The target is p53 and DNA damage-regulated protein 1 from Polyphaga.

Target sequence: MSGDLDKSIIYLTEVEKLGQDILTQKETKLQLSNAQNKFREAYRALQDCHERKTWLKVGSVYVQLPVEECRGILKEEIDKVTIDIDNLYENIKDNVSKLRDLEHLPGIEGFRLKPMTGKEADAIHKAYGFK

Starting nanobody, numbered sequentially along the chain: EVQLVESGGGLVQAGGFLRLSCELRGSILSDYAMAWFRQAPGKEREFVAGMDSDTDYAEFVKGRFTISRDNAKSTVYLQMSSLKPEDTAIYFCARLIFGASEGGISLAQYWGRGTQVTVSS

Folding the sequences together gives this model.
């Protein structure tokens, strides 16, 4: 029966996928946190601004807008990033929980799998004709 | 504290060249978009050249001005050539914020004092 080997491959693939997803999500969350700090810094700077207009870069285009409009845009960006950070935090928690559930075994530490016992190895070898 | 220190302005004959410098203090230059603007007497401030991952130029300076940077010196340059009397203005350096994502929005957050460029006929 090839089912035991197939299950092992599916299990290892899922563990690696969850690990990669968690790492990617943590990096994205860090980038969003840095952007949020920059937007907040700019928002505070505009509160002291005496000019009626200031400059925005949107993609490759530089445009001049009233300061009040720029303030609103920055607040919307801060709010959007806050939501995205919160969602990533929850998704990371969910993926960590899923990874823990998939391990089934308390011995998976430092991202290592539990070694196969000799009897389990023998069963797999017999099932796939290894000897 | 964030500071922008422009230098390199002065008086130059038409057809000449200047290199403007803008030192960014209190921030890591590579983290931010940087831009040059100018303002002639009686006119609105206008965009000249910008640098993020790419460079962008106003049409009136295309082919004559080049923006560049040296991250080790925390300095942005504006190399100006084929100068015309119409280029006479105060030139300002600005630090923009970095957008949250690709195609994001950046705002001119900090400005320097400016440096005067005068191009005589």
């Amino acid at each position: 029966m090839s089912g035991d080997l197939d299950k092992s491959i599916i299990y290892l693939t899922e563990v690696e996928k969850l690990g990669q997803d968690i790492l990617t999500q943590k990096e994205t969350k860090l980038q969003l946190s840095n952007a949020q700090n920059k937007f907040r810094e700019a928002y505070r700077a505009l509160q002291d601004c005496h000019e009626r207009k200031t400059w925005l870069k949107v993609g490759s285009v530089y445009v001049q807008l009233p300061v009040e409009e720029c303030r609103g845009i920055l607040k919307e960006e801060i709010d959007k990033v806050t939501i995205d950070i919160d969602n990533l935090y929850e998704n990371i928690k969910d993926n960590v929980s899923k990874l823990r559930d998939l391990e089934h075994l308390p011995g998976i530490e430092g991202f290592r799998l539990k070694p196969m016992t000799g009897k389990e190895a023998d069963a797999i070898h017999k099932a796939y004709g290894f000897k | 504290e964030v500071q922008l220190v422009e230098s390199g302005g002065g008086l130059v004959q038409a057809g000449g060249f200047l290199r403007l410098s803008c030192e960014l203090r209190g921030s890591i230059l590579s983290d931010y978009a940087m831009a040059w603007f100018r303002q002639a007497p009686g006119k609105e401030r206008e965009f000249v050249a910008g640098m993020d991952s790419d460079t962008d130029y106003a049409e009136f300076v295309k082919g004559r001005f080049t923006i560049s940077r040296d991250n080790a010196k925390s300095t942005v340059y504006l190399q100006m050539s084929s100068l015309k009397p119409e280029d006479t203005a105060i030139y300002f350096c600005a630090r923009l914020i970095f957008g949250a994502s690709e195609g994001g929005i950046s705002l001119a957050q900090y400005w320097g004092r400016g440096t005067q460029v005068t191009v005589s006929s």

Nothing here was measured: all structures and effects on binding are a model's predictions.

Q: How does the starting nanobody respond to Gly99Leu/Ala100Pro in CDR3?

A: The variant ranks better and becomes the incumbent. Neither old residue had a steady target contact. Leu99 now rests against target Phe39, Leu74 and Glu77, and Pro100 against Glu77. Nanobody Asp31 also gains a salt bridge to target Lys38, while some packing elsewhere is lost. Covering hydrophobic helix surface plausibly helps, though neither mutation is isolated.

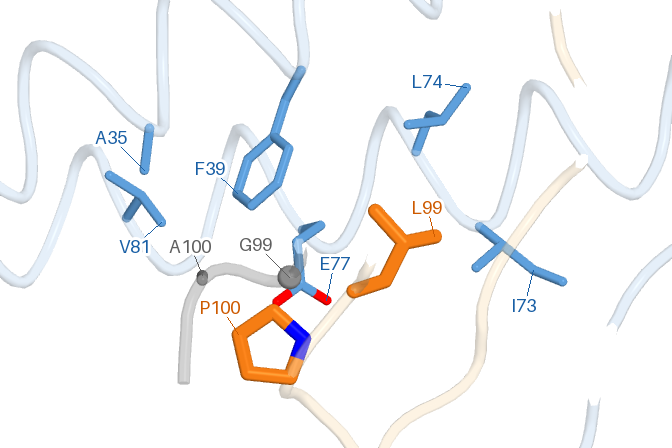
Gly99Leu/Ala100Pro, with old side chains gray, new ones orange, and target residues including Phe39, Leu74 and Glu77 blue. Here and below, any dashes link polar atoms that lie close in one sampled model; the text counts only contacts that most of the models share.

Q: What does Ser101Asp/Ser106Ala do in CDR3?

A: It scores far below the incumbent, with no reliable placement on the target. Ser101 hydrogen-bonded to target Glu77 and lay against Lys80, while Ser106 paired backbones with target Lys57. Aspartate beside Glu77 may be repelled.

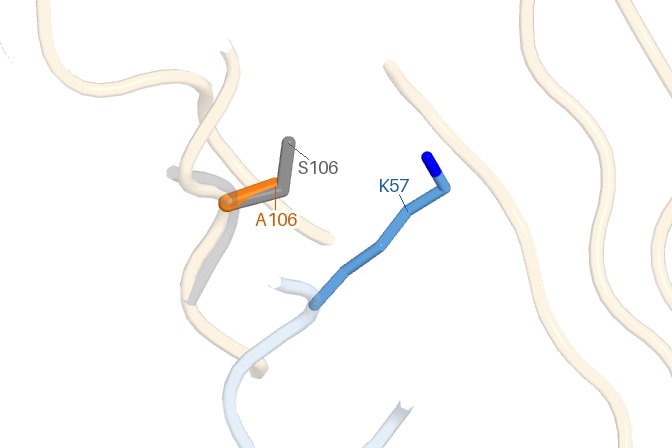
Ser106Ala beside target Lys57.

Q: How does Pro100Glu/Ile105Leu in CDR3 compare?

A: It ranks far worse, and the model cannot settle on a complex. Pro100 touched target Glu77, and Ile105 met target Val58 and Ile73. A negative charge near Glu77 is a plausible cause, but the leucine may contribute.

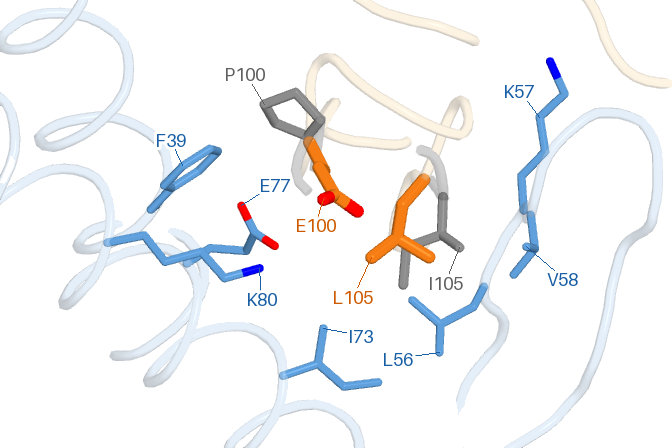
Pro100Glu/Ile105Leu near target Val58, Ile73 and Glu77.

Q: What happens with Ser106Ile alone?

A: This mutation is expected to reduce affinity sharply, leaving no dependable binding geometry. Ser106 bonded to target strand residue Lys57 through its backbone, and a bulky, branched side chain may crowd that pairing.

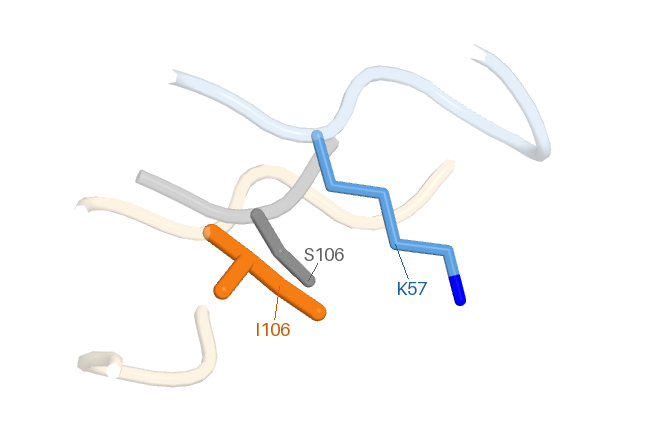
Ser106Ile beside target Lys57.

Q: What follows from Asp52Thr/Ile97Tyr/Tyr110Arg, spanning CDR2 and CDR3?

A: The variant is far inferior by the score, and its placement is uncertain. Asp52 formed a salt bridge with target Lys57, Ile97 nestled among target Lys38, Phe39 and Ala42, and Tyr110 covered target Ala45. Lost charge pairing or an oversized ring at 97 could be responsible.

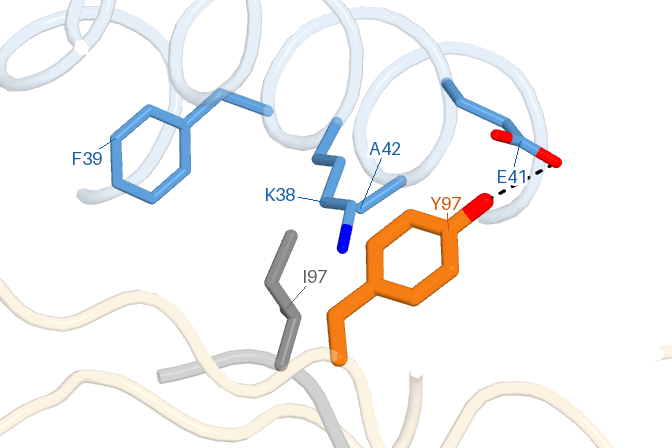
Ile97Tyr with target Lys38, Phe39, Glu41 and Ala42.

Q: What does Ser106Ala do by itself?

A: The modelled interaction gets weaker. Ala106 keeps the backbone bond to target Lys57 and adds packing there, but nanobody Phe37 loses target Tyr62, and Ile105 loses target Ile73. Since the complex survives, Asp101 probably drove the larger drop with Ser101Asp/Ser106Ala.

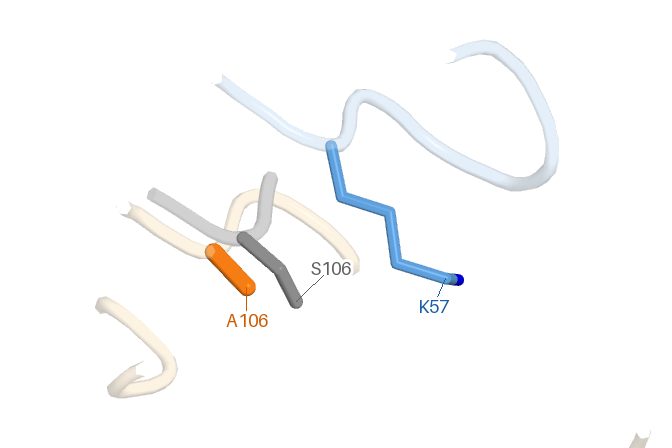
Ser106Ala next to target Lys57.

Q: Where does Ser101Asp/Ser106Gly rank?

A: It falls far below the incumbent, without a credible docked structure. Aspartate again replaces a hydrogen-bond partner of target Glu77 with a like charge, and glycine may loosen the backbone that paired with target Lys57.

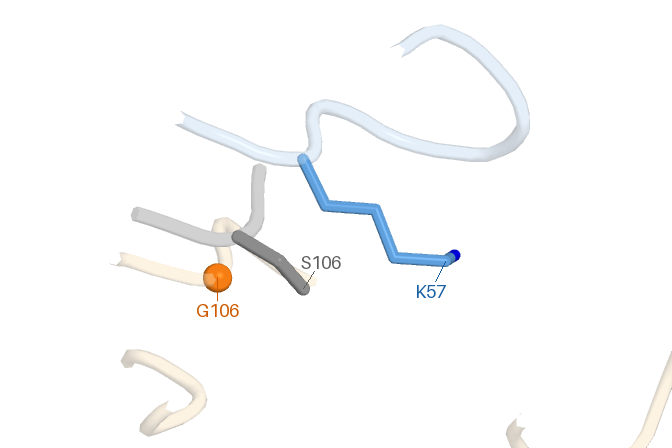
Ser106Gly beside target Lys57.

Q: What comes of Ala35Asn in CDR1 together with Ser101Arg/Ile105Leu?

A: The combination ranks worse. Asn35 hydrogen-bonds to target Tyr62, which alanine only grazed. Arg101 replaces serine's hydrogen bonds with salt bridges to target Glu76 and Glu77, but approaches the like-charged Lys80. Leu105 keeps target Val58 and trades Ile73 for Leu56. Nanobody Asp52 also loses its bridge to target Lys57, so the losses may outweigh the new bonds.

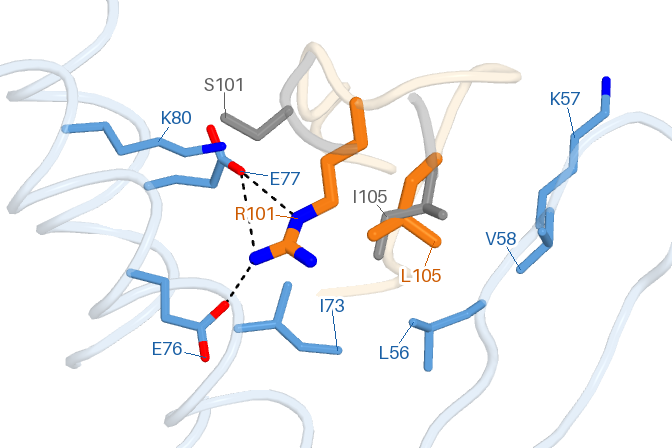
Ser101Arg/Ile105Leu among target Leu56, Val58, Glu76, Glu77 and Lys80.

Q: How does Leu99Phe/Ile105Asp/Ser106Val fare?

A: Predicted affinity drops steeply, and no trustworthy complex emerges. Leu99 fitted against target Phe39 and Leu74, Ile105 against target Val58 and Ile73, and Ser106 paired with target Lys57. A larger ring, a charge on hydrophobic surface and branching at 106 could each interfere.

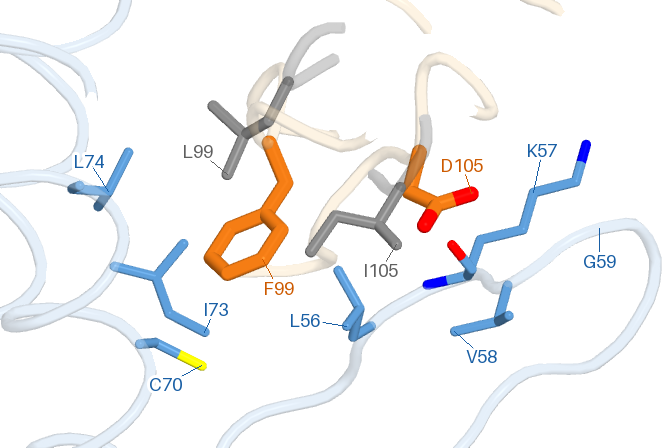
Leu99Phe/Ile105Asp near target Val58, Ile73 and Leu74.

Q: What is the effect of Arg95Asn at the base of CDR3?

A: It scores above the incumbent and replaces it. Arg95 formed a salt bridge with target Glu41, whereas Asn95 has no lasting target contact. Nanobody Ala35 and Asp56 gain packing with target Tyr62, and Phe47 with target Trp55, while other contacts lapse, including Asp56's bridge to target Lys57. The shorter side chain may let the nanobody seat differently, but the contacts do not clearly explain the gain.

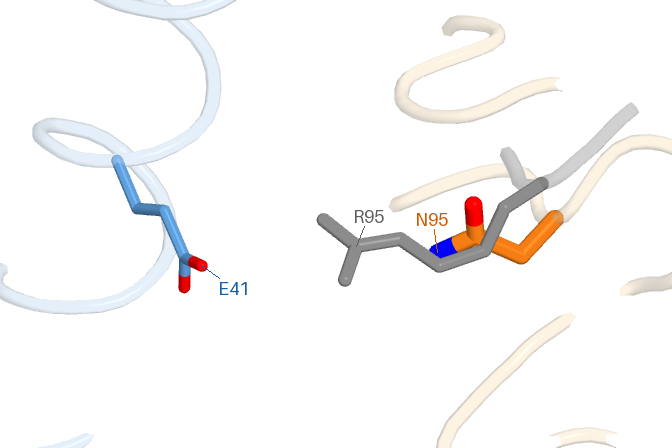
Arg95Asn with target Glu41.

Q: With Asn95 in place, what does Ser101Arg/Glu102Ser/Ser106Ala do?

A: It is expected to enhance affinity, and becomes the incumbent. Arg101 reaches further than serine, lying along target Glu77, Lys80 and Val81 and forming salt bridges with Glu77 and Asp84. Ser102 hydrogen-bonds to target Glu77, where glutamate only brushed Lys80. Ala106 retains the backbone bond to target Lys57. A better charge match to this acidic helix is the likely reason. Arg101 and Ala106 both appeared in losing variants, so context seems to matter.

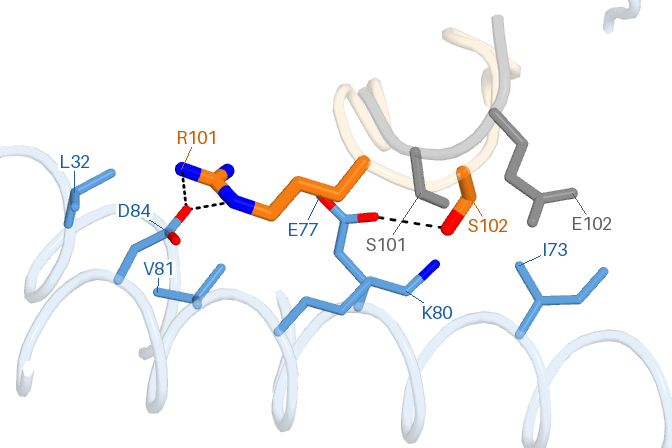
Ser101Arg/Glu102Ser along target Glu77, Lys80, Val81 and Asp84.

Q: Does Tyr110His in CDR3 change the ranking?

A: The score is about level, and the incumbent stays. Tyr110 hydrogen-bonded to target Glu41 and covered Ala45, while histidine only skims both. Those side-chain contacts appear dispensable.

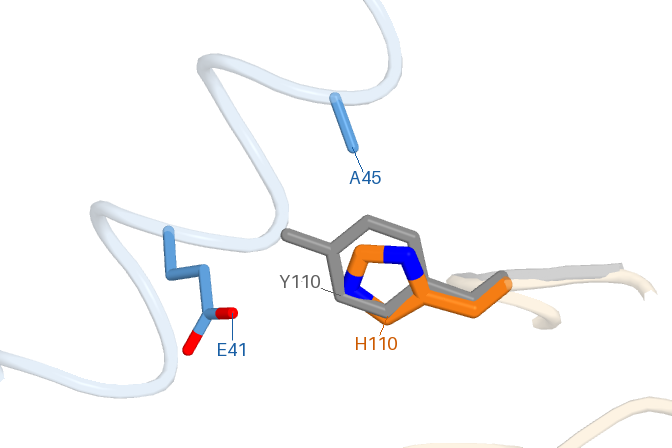
Tyr110His with target Glu41 and Ala45.

Q: What about Ile105Val?

A: The modelled interaction is essentially unchanged, so Ile105 is kept. Valine holds target Val58 and exchanges Ile73 for Leu56, while nanobody Leu96 loses target Leu56. This hydrophobic patch seems to accept either branched residue.

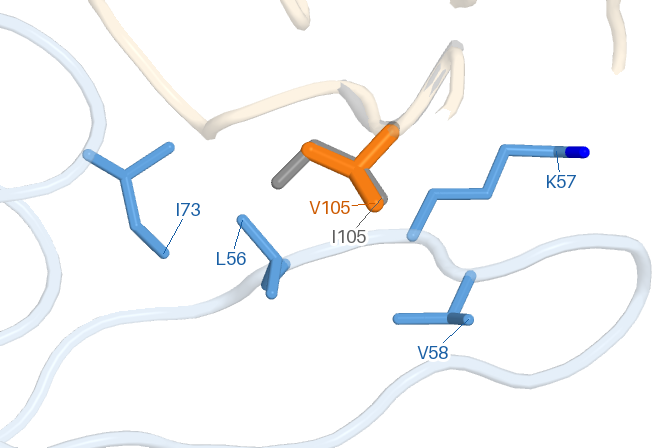
Ile105Val among target Leu56, Val58 and Ile73.

Q: How does Asp52Gly/Arg101Phe/Ser102Gln score?

A: It is inferior to the incumbent. Gly52 gives up the salt bridge to target Lys57, although nanobody Asp56 picks one up. Phe101 still lies along the helix but cannot pair charges with target Glu77 and Asp84. Gln102 touches target Ile73 instead of bonding to Glu77. Packing apparently does not make up for the lost polar contacts.

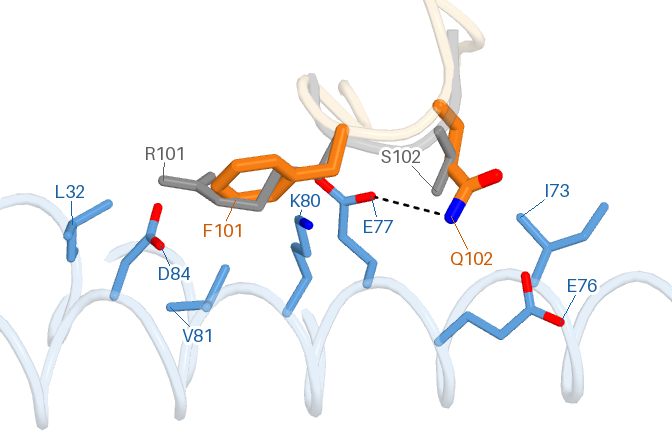
Arg101Phe/Ser102Gln near target Ile73, Glu77 and Asp84.

Q: What results from Ser27Thr in CDR1 with Tyr110Pro?

A: The variant ranks far worse. Thr27 loses serine's faint contact with target Lys38. Pro110 still meets target Ala45 but makes no hydrogen bond to Glu41, and nanobody Ala35 and Leu96 lose packing. Histidine gave up the same bond without penalty, so proline's backbone constraint is a likelier cause, though it is not isolated.

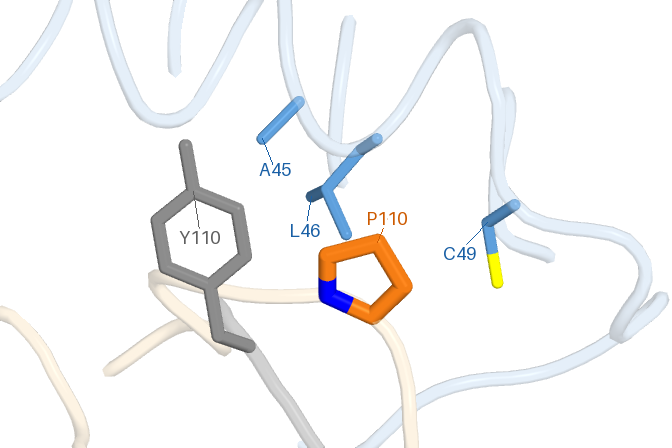
Tyr110Pro near target Ala45, Leu46 and Cys49, with the old binder laid onto the new pose.

Q: What happens on reverting with Arg101Ser/Ser102Glu?

A: The modelled interaction weakens. Ser101 hydrogen-bonds to target Glu77 but lacks arginine's salt bridges, and Glu102 replaces serine's hydrogen bonds with a negative charge near target Glu76 and Glu77. Because Ala106 remains, this supports crediting the earlier gain to Arg101 and Ser102 as a pair.

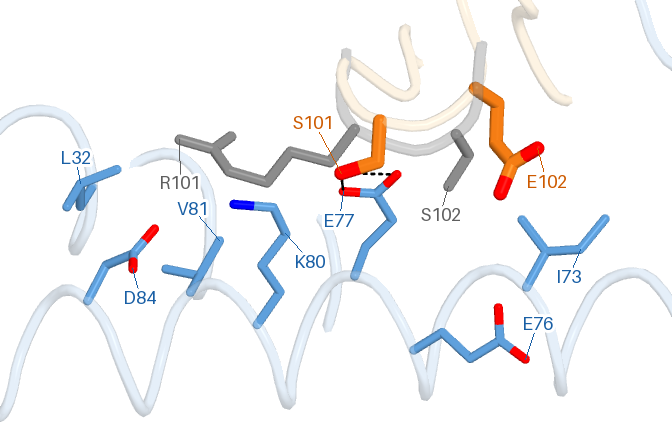
Arg101Ser/Ser102Glu near target Glu76, Glu77 and Asp84.

Q: How does Asp31Ser in CDR1 with Leu99Glu/Ala106Val compare?

A: It scores far below the incumbent, and the binding mode is unresolved. Ser31 cannot keep aspartate's salt bridge to target Lys38. Glu99 puts a charge where leucine met target Phe39, Leu74 and Glu77, and Val106 adds branching at the backbone pairing with target Lys57. Any of these could hurt.

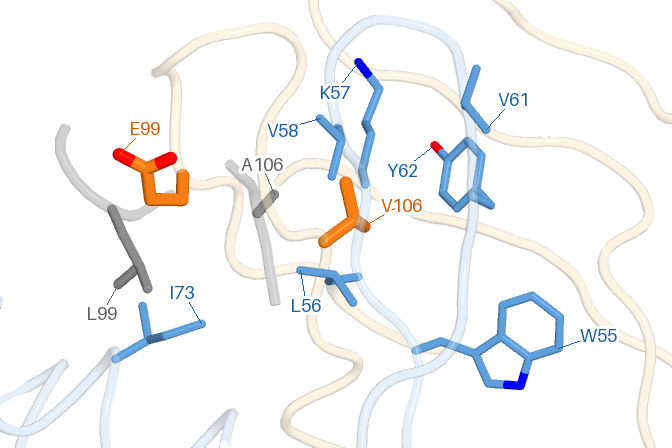
Leu99Glu/Ala106Val, with the variant laid onto the earlier design's pose and target Trp55, Lys57 and Tyr62 among the residues drawn.

Q: What does Arg101Ser/Leu107Asp do?

A: It is expected to reduce affinity greatly, with no convincing arrangement of the chains. Arg101's bridges to target Glu77 and Asp84 are removed, and aspartate replaces a leucine that sat against target Cys70 and Leu74. Ser101 was compatible with a complex before, so charge at 107 is the stronger suspect.

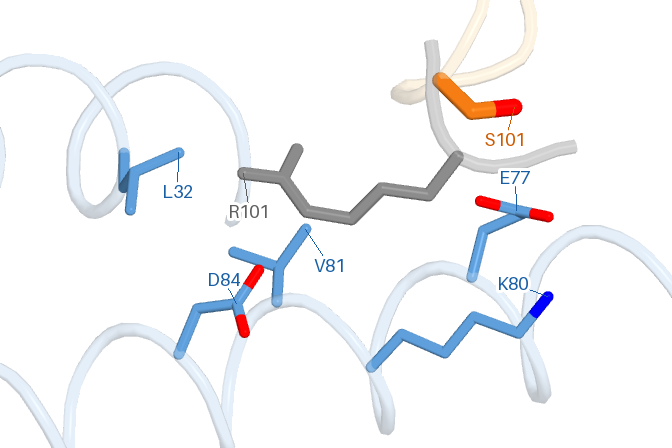
Arg101Ser with target Glu77, Lys80, Val81 and Asp84.

The best design carries Arg95Asn/Gly99Leu/Ala100Pro/Ser101Arg/Glu102Ser/Ser106Ala. It ranks far better than the start, and its interface is predicted with confidence.

Final sequence: EVQLVESGGGLVQAGGFLRLSCELRGSILSDYAMAWFRQAPGKEREFVAGMDSDTDYAEFVKGRFTISRDNAKSTVYLQMSSLKPEDTAIYFCANLIFLPRSGGIALAQYWGRGTQVTVSS

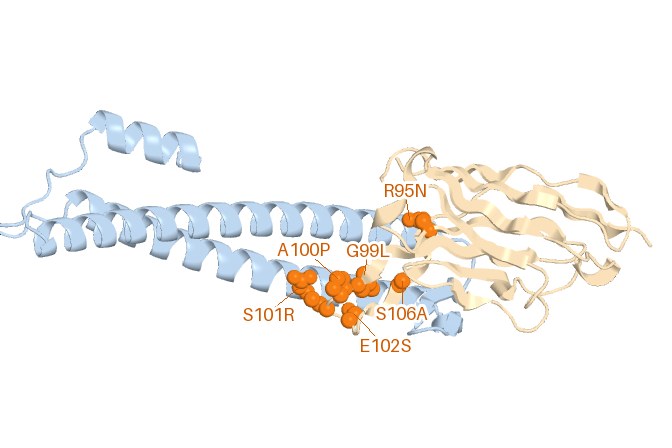
The whole final complex, with the target pale blue, the binder pale orange and side chains that differ from the start as orange spheres.

For this target, the predictions favor a CDR3 that lays aliphatic side chains on hydrophobic surface: Ile97 and Leu99 around target Phe39, isoleucine or valine at 105 against target Val58, and Leu107 against target Cys70 and Leu74. They favor Arg101 with Ser102 along the helix bearing target Glu77 and Asp84, and asparagine over arginine at 95.

At the target's strand, the preferred designs keep alanine or serine at 106 and pair the backbones of 106 and 108 with target Lys57 and Trp55. Framework Phe37, Phe47 and Trp111 also surround target Trp55, while nanobody Asp31 and Asp52 form salt bridges with target Lys38 and Lys57, though none was mutated alone.

The predictions disfavor branched bulk at 106. On evidence from combined mutations, they also argue against acidic residues at 99 through 102, 105 and 107, and against proline at 110.